Client: A histidine on this Pediococcus dUTPase meets two helices of my 69-residue minibinder, as well as the loop between them.

The target is: MKKLLNIPKMLQSSIQLDRSIAAEKELTLNWPERIKNTLLSLDVELSEVANTSEWFKVWKEHKGKNDEGKTVRETLLVEYVDAIDFFLLFASQKQWVENVDLTSEQFKKLETSDSKLNLTDTYLAIKSMLFSSSVSNRPDNFRHAWHLYLKLGMVGFGFSPAEIEEAFYQKNKINYQRQENNY

The starting binder is: MSTFEEVLEAPPDEKADVVIRFLANVRAAVEESGGGDSDALAEARELLDRMLGLLSDDQAVEVVSFMYQ

Structure prediction before any mutation:
Amino acid sequence: MKKLLNIPKMLQSSIQLDRSIAAEKELTLNWPERIKNTLLSLDVELSEVANTSEWFKVWKEHKGKNDEGKTVRETLLVEYVDAIDFFLLFASQKQWVENVDLTSEQFKKLETSDSKLNLTDTYLAIKSMLFSSSVSNRPDNFRHAWHLYLKLGMVGFGFSPAEIEEAFYQKNKINYQRQENNY
Amino acid sequence: MSTFEEVLEAPPDEKADVVIRFLANVRAAVEESGGGDSDALAEARELLDRMLGLLSDDQAVEVVSFMYQ
């Protein structure tokens, strides 16, 4: 029996963390600036996924970074879930939360791609759709970016929904601990 | 006759081809005019963003990939 991502629960976790940070730090950014800052954060995390995976370094024989004490796969998974938090927060800020949950049919379509995923084409489409969604205020373009990001992880990198969800909650826990320690 | 209506009415599996044809026509017009009109390009971009909403995720990748050629 395949496990689906519990996106509504993950979304609530991202919202709760953001509210905790905003309340503790007394952030002064106005709402449009806060949304732009989230978009920038998401863009940075997407770039760190590519940088960590190193798939684009065609000259490099042994691809993939690994943090001390972690495998290449474990290191990439941690970077991968960092962007999920910002995707979900961005969707909440734009009031596009209807565009993040997936029906069983949509989820099945993501998992059943039968050809090798072109990582570079997928990644460029994710960023193109993400920025287009913001510039043109188009939730459907955001949905494309979000769905393609999930596909990048599950089909491109081979992460299971269970792995993704577990890593997401472990990172969320670490972020709360850093907040409690004055970050 | 409008390009948006053509995408809307096209069979689902043909929608990406209609969008790609639109983009090829824009590219040809820009090359013919030596640069393109900024207002016309902004309108073409807005139309593209509307049409992308009618595509599947895989079709959106196909269209974006075409733009990088």

How do they fit together?

Consultant: Every structure and outcome here is computed by a prediction model, with no binding measured. That histidine is the target's His144. It hydrogen-bonds to binder Asp57 and to the backbone of binder Leu52 and Leu55. The binder's third helix also meets target Met129, Ser136 and Arg138, while its fourth lies across target Leu124, Ala125 and Leu148. We'll compare each variant with the parent, the best design up to that point.

Client: Is binding enhanced by the Arg50→Gly/Leu55→Gln variant?

Consultant: No, predicted binding is greatly diminished. Binder Arg50 rests against target Arg138, and the Leu55 backbone bonds to target His144, but the variant has no reliable placement to compare. Glycine may destabilize the third helix, though either mutation could be responsible.

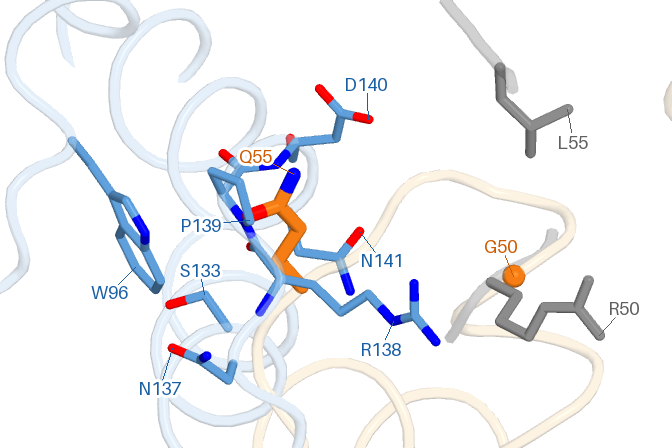
Arg50→Gly/Leu55→Gln is overlaid on the parent's pose near target Arg138 and Asn141, with old side chains gray, new ones orange and target residues blue. Dashes in these pictures mark polar contacts in a single prediction; only those that persist from model to model count as bonds in the text.

Client: If the parent acquires Arg50→Lys/Ala60→Gly, which way does binding move?

Consultant: Probably nowhere; the prediction stays flat, and so the parent stands. Lys50 still leans on target Arg138. Gly60 gives up alanine's contact with target His144 and only grazes Met129, suggesting that this methyl group is dispensable.

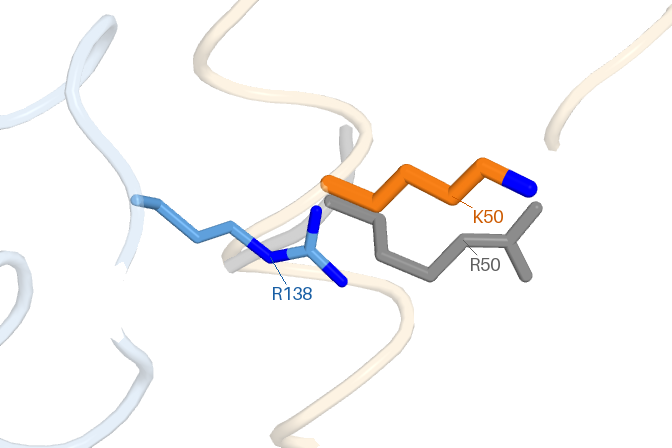
Arg50→Lys is shown beside target Arg138.

Client: Would swapping the parent for Asp49→Asn/Leu52→Tyr improve our hit?

Consultant: Yes, a large predicted improvement, and this becomes the parent. Asn49 keeps the hydrogen bond to target Ser136 and trades Ser132 for Asn141. Tyr52 retains leucine's contact with target Met129 and its backbone bond to His144, and also reaches Asn141. The broad ring plausibly covers this surface more fully, but the pair alone can't assign credit.

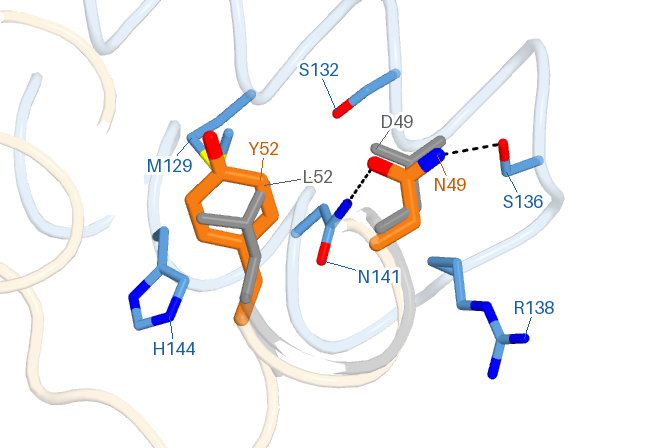
Asp49→Asn/Leu52→Tyr is shown with target Met129, Ser132, Ser136, Asn141 and His144.

Client: Would Asp57→Asn/Ala60→Thr make binding worse or better?

Consultant: Much worse, in the model. Like aspartate, Asn57 hydrogen-bonds to target His144 and His147. Thr60 even adds a bond to target His144 and contact with Met129, so the contacts don't explain the drop. Losing the negative charge may matter, as may a hydroxyl that is costly to bury.

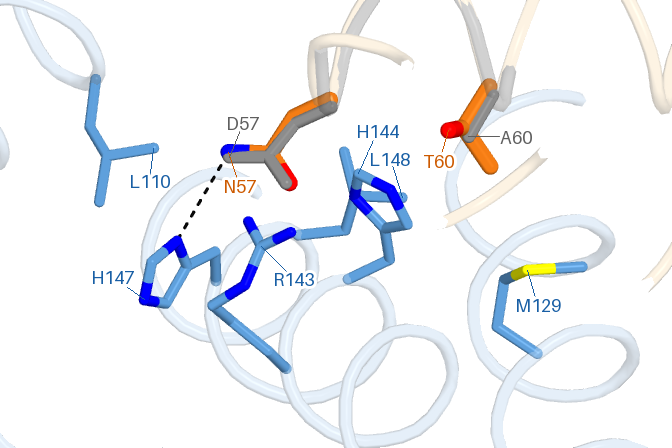
Asp57→Asn/Ala60→Thr appears among target Met129, His144, His147 and Leu148.

Client: Is Glu46→Tyr/Leu55→Lys a stronger binder?

Consultant: No, it's predicted to be far weaker, with no dependable bound structure. Tyrosine cannot form the salt bridge that Glu46 makes with target Arg138 in the starting design. Lys55 might also disturb the loop whose backbone meets target His144.

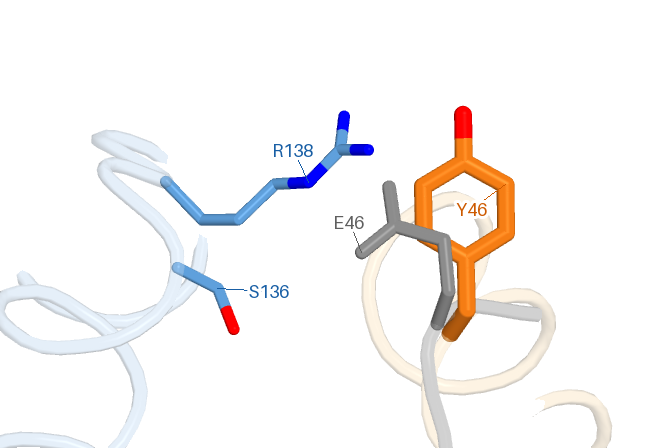
Glu46→Tyr is overlaid on the parent's pose near target Ser136 and Arg138.

Client: Does Asn49→Asp/Ser65→Ala enhance binding?

Consultant: Yes, modelled binding is enhanced, and both mutations join Tyr52 in the parent. Asp49 keeps the bond to target Ser136, and its link to Asn141 is now a backbone hydrogen bond. Binder position 65 only brushes target Asp121, before and after. An acid may suit the nearby target Arg138, and alanine generally favors helices, so either could help.

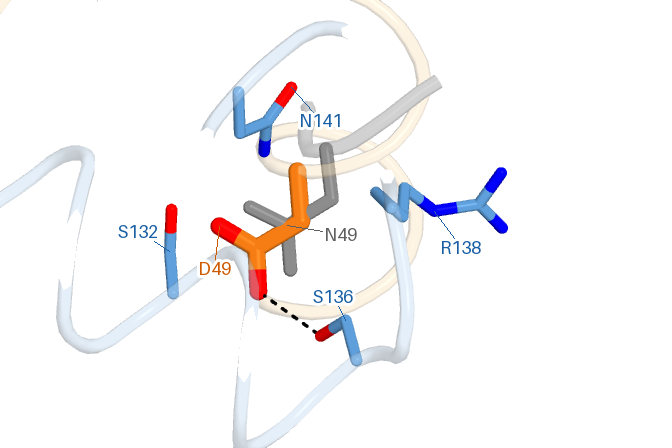
Asn49→Asp is shown with target Ser132, Ser136, Arg138 and Asn141.

Client: Suppose this parent gains Arg50→Tyr/Tyr52→Asn. Where does binding go?

Consultant: Downward, the model suggests. Tyr50 stays against target Arg138 and adds a hydrogen bond to it. Asn52 keeps the contacts with target Met129 and His144 but loses Asn141, and binder Asp49 loses its backbone bond there too. The shorter side chain at 52 may simply lack the reach.

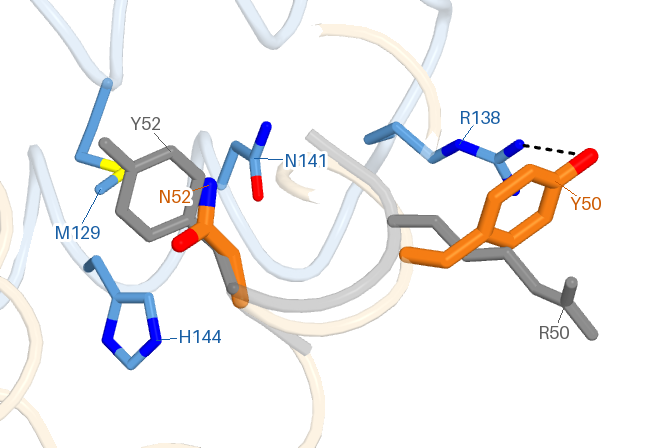
Arg50→Tyr/Tyr52→Asn appears with target Met129, Arg138, Asn141 and His144.

Client: Would moving to Tyr52→Val/Asp57→Met improve our hit?

Consultant: No, a major predicted setback. Val52 still touches target Met129, but binder positions 49 and 52 both lose Asn141. Met57 lies against target Leu110, His147 and Leu148 without aspartate's hydrogen bonds to the histidines. Extra nonpolar contact apparently can't cover the combined losses.

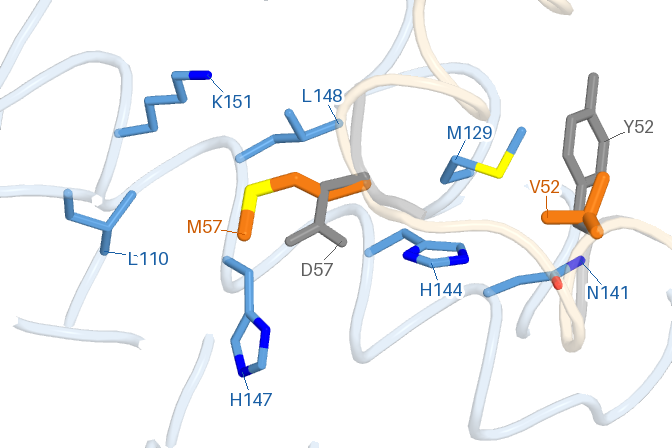
Tyr52→Val/Asp57→Met is shown among target Leu110, Met129, Asn141, His144 and His147.

Client: Would binding be worse or better with Tyr52→Leu/Tyr68→Phe?

Consultant: Worse, by prediction. Phe68 sits against target Leu124 just as tyrosine does. Leu52 keeps target Met129 and His144, but again the links from binder positions 49 and 52 to Asn141 disappear. That points toward position 52, without clearing the lost hydroxyl at 68.

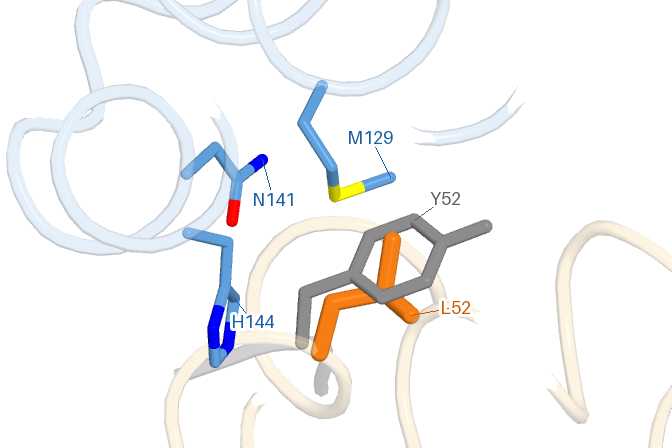
Tyr52→Leu is shown beside target Met129, Asn141 and His144.

Client: Does the Arg50→Tyr/Ser56→Tyr variant bind more strongly?

Consultant: No, it's expected to bind much more weakly. In the parent, Arg50 touches target Arg138 and Ser56 skims His144; the variant's position is too uncertain to read contacts from. An earlier variant with Tyr50 still docks, so I suspect the bulky ring in the loop.

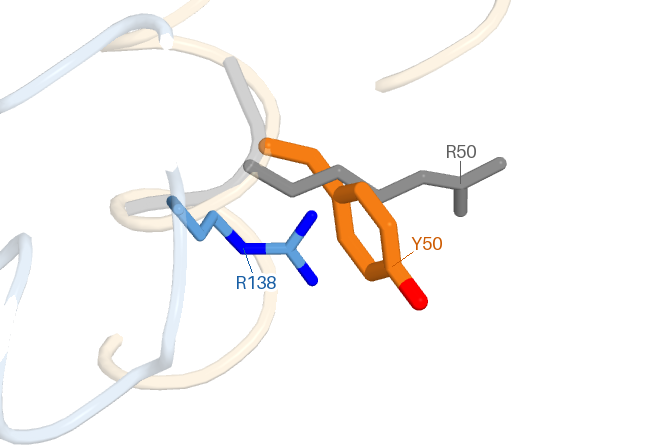
Arg50→Tyr is overlaid on the parent's pose beside target Arg138.

Client: Is binding enhanced by Arg50→Trp/Val64→Met?

Consultant: No, computed binding is sharply diminished, and no trustworthy arrangement emerges. Binder Val64 fits against target Ala125 and Ser128, small residues that let a helix approach closely. Methionine may be too long there, or Trp50 may sit poorly beside target Arg138.

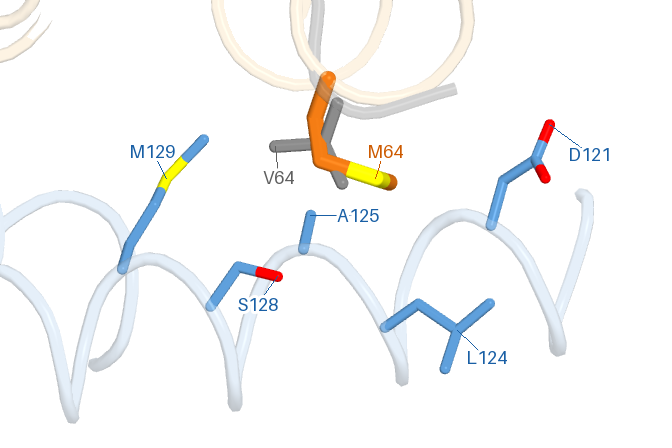
Val64→Met appears with target Leu124, Ala125, Ser128 and Met129.

Client: If the parent takes on Asp58→His/Ala65→Val, which direction does binding move?

Consultant: Steeply downward, according to the model, which can't place the variant with confidence. His58 removes the acid that forms a salt bridge with target Lys151, a plausible cause. Near target Asp121, Val65 also replaces alanine with a poorer helix former.

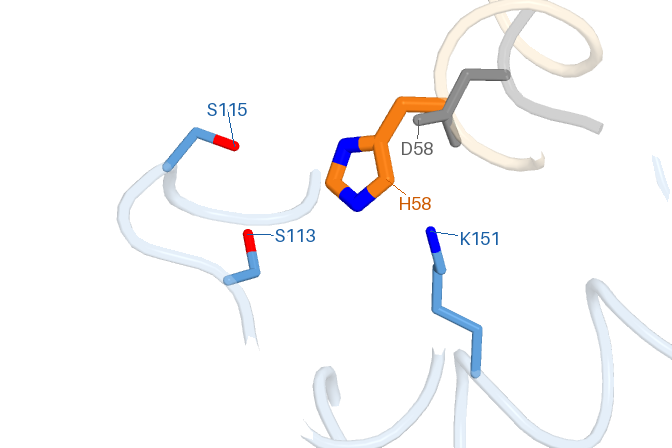
Asp58→His is shown with target Ser113, Ser115 and Lys151.

Client: Would Arg50→Gln/Ala65→Tyr be an improvement on the parent?

Consultant: No, a large setback in predicted binding. Gln50 maintains contact with target Arg138, and Tyr65 presses on Asp121, which alanine hardly reaches. These contacts offer no clear explanation; the lost charge at 50 or added bulk at 65 might contribute.

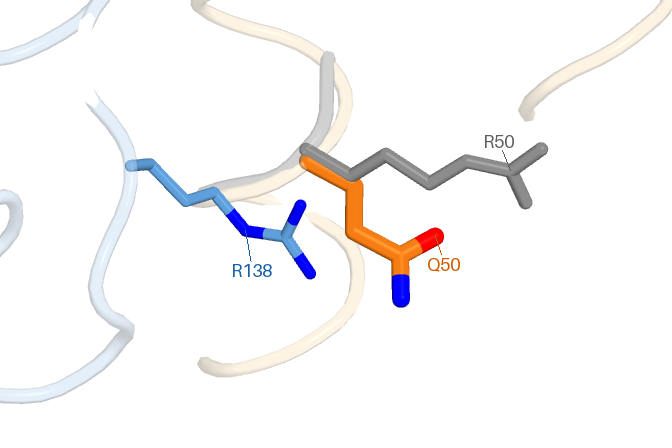
Arg50→Gln is shown beside target Arg138.

Client: Would Tyr52→Val/Gly53→Lys make it a worse binder or a better one?

Consultant: Far worse, as modelled. Gly53 lightly touches target Asp140 and Asn141, whereas Lys53 settles against Asp140 without a salt bridge. Val52 loses target Asn141. Binder Asp49 loses its backbone bond there and shifts its packing from target Ser136 to Arg138, so this stretch of helix may seat less well.

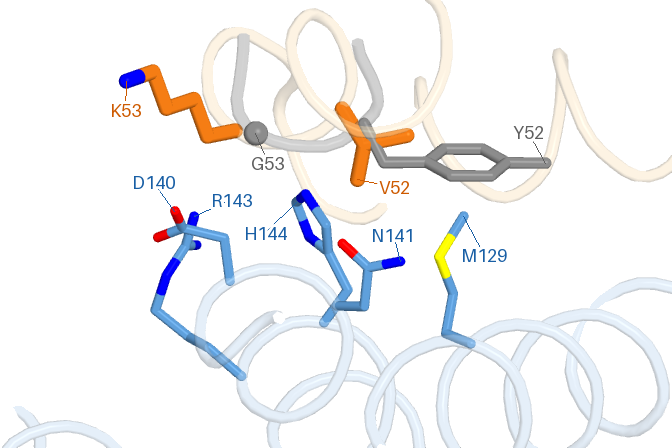
Tyr52→Val/Gly53→Lys appears among target Met129, Asp140, Asn141 and His144.

Client: Is Glu9→Asp/Ala60→Val a stronger binder?

Consultant: No, it's predicted to bind about as well, so the parent stays. Position 9, in the binder's first helix, has no persistent target contact either way. Val60 keeps target His144 and adds Met129, while binder Asp49 regains a bond to Ser132. Since valine is about threonine's size, bulk at 60 seems an unlikely explanation for the Asp57→Asn/Ala60→Thr result.

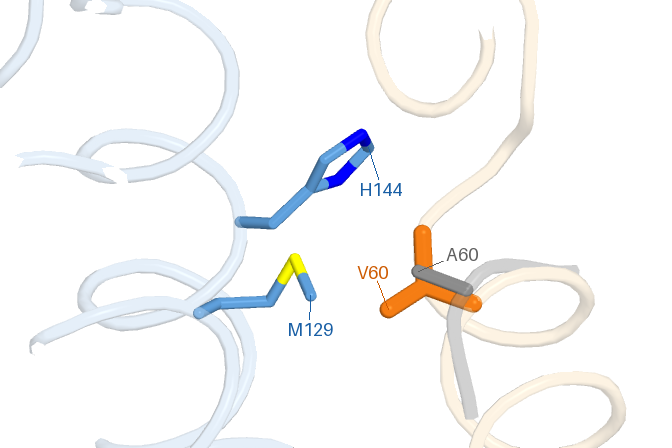
Ala60→Val is shown with target Met129 and His144.

Client: Does Asp49→Leu/Asp57→Arg enhance binding?

Consultant: No, it's heavily diminished in the prediction, with no convincing bound orientation. Leucine's side chain can't replace Asp49's hydrogen bond to target Ser136. Arg57 puts a long, positive side chain where a short acid engages target His144 and His147, near Lys151. Both polar attachments may suffer.

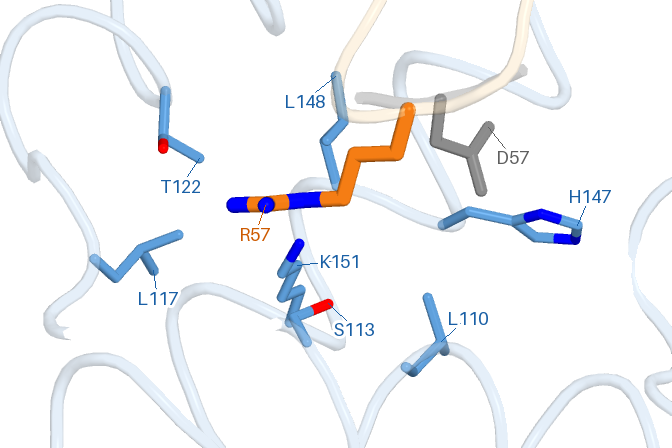
Asp57→Arg is overlaid on the parent's pose near target Leu110, His147, Leu148 and Lys151.

Client: Which design comes out best overall?

Consultant: The one carrying Leu52→Tyr/Ser65→Ala, with position 49 back at its original aspartate. It is predicted to bind far better than the start, through a confidently modelled interface.

Its sequence is: MSTFEEVLEAPPDEKADVVIRFLANVRAAVEESGGGDSDALAEARELLDRMYGLLSDDQAVEVVAFMYQ

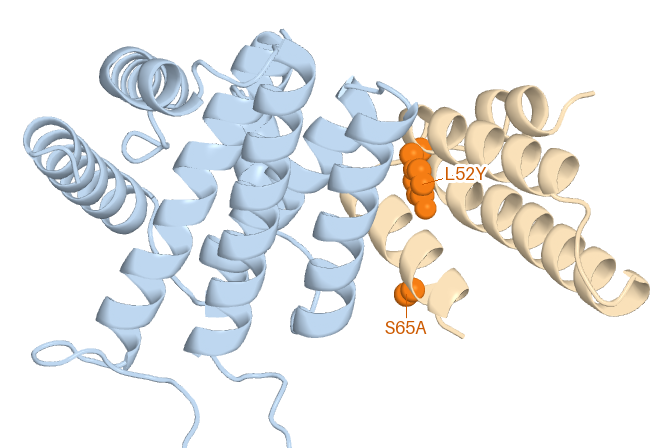
The final complex shows the target in pale blue and the binder in pale orange, with Leu52→Tyr/Ser65→Ala as orange spheres.

Client: So what does this target want from a binder?

Consultant: The predictions favor tyrosine at binder position 52, spanning target Met129 and Asn141, with backbone bonds from positions 52 and 55 to His144. Every variant that replaces this tyrosine fares worse. They also favor short acids on the binder: Asp49 at target Ser136, Asp57 at His144 and His147, and Asp58 at Lys151, although asparagine is workable at 49.

Along the binder's fourth helix, Val61 meets target Asp121, Ala125 and Leu148, Val64 meets Ala125 and Ser128, and the Tyr68 ring covers Leu124. Position 60 appears to accept glycine, alanine or valine, and position 50 arginine or lysine.

The predictions discourage removing the acids at 57 and 58, altering the loop at 55 and 56, or adding bulk at 53, 64 and 65. Because the mutations all come in pairs, each preference for a single position remains an inference.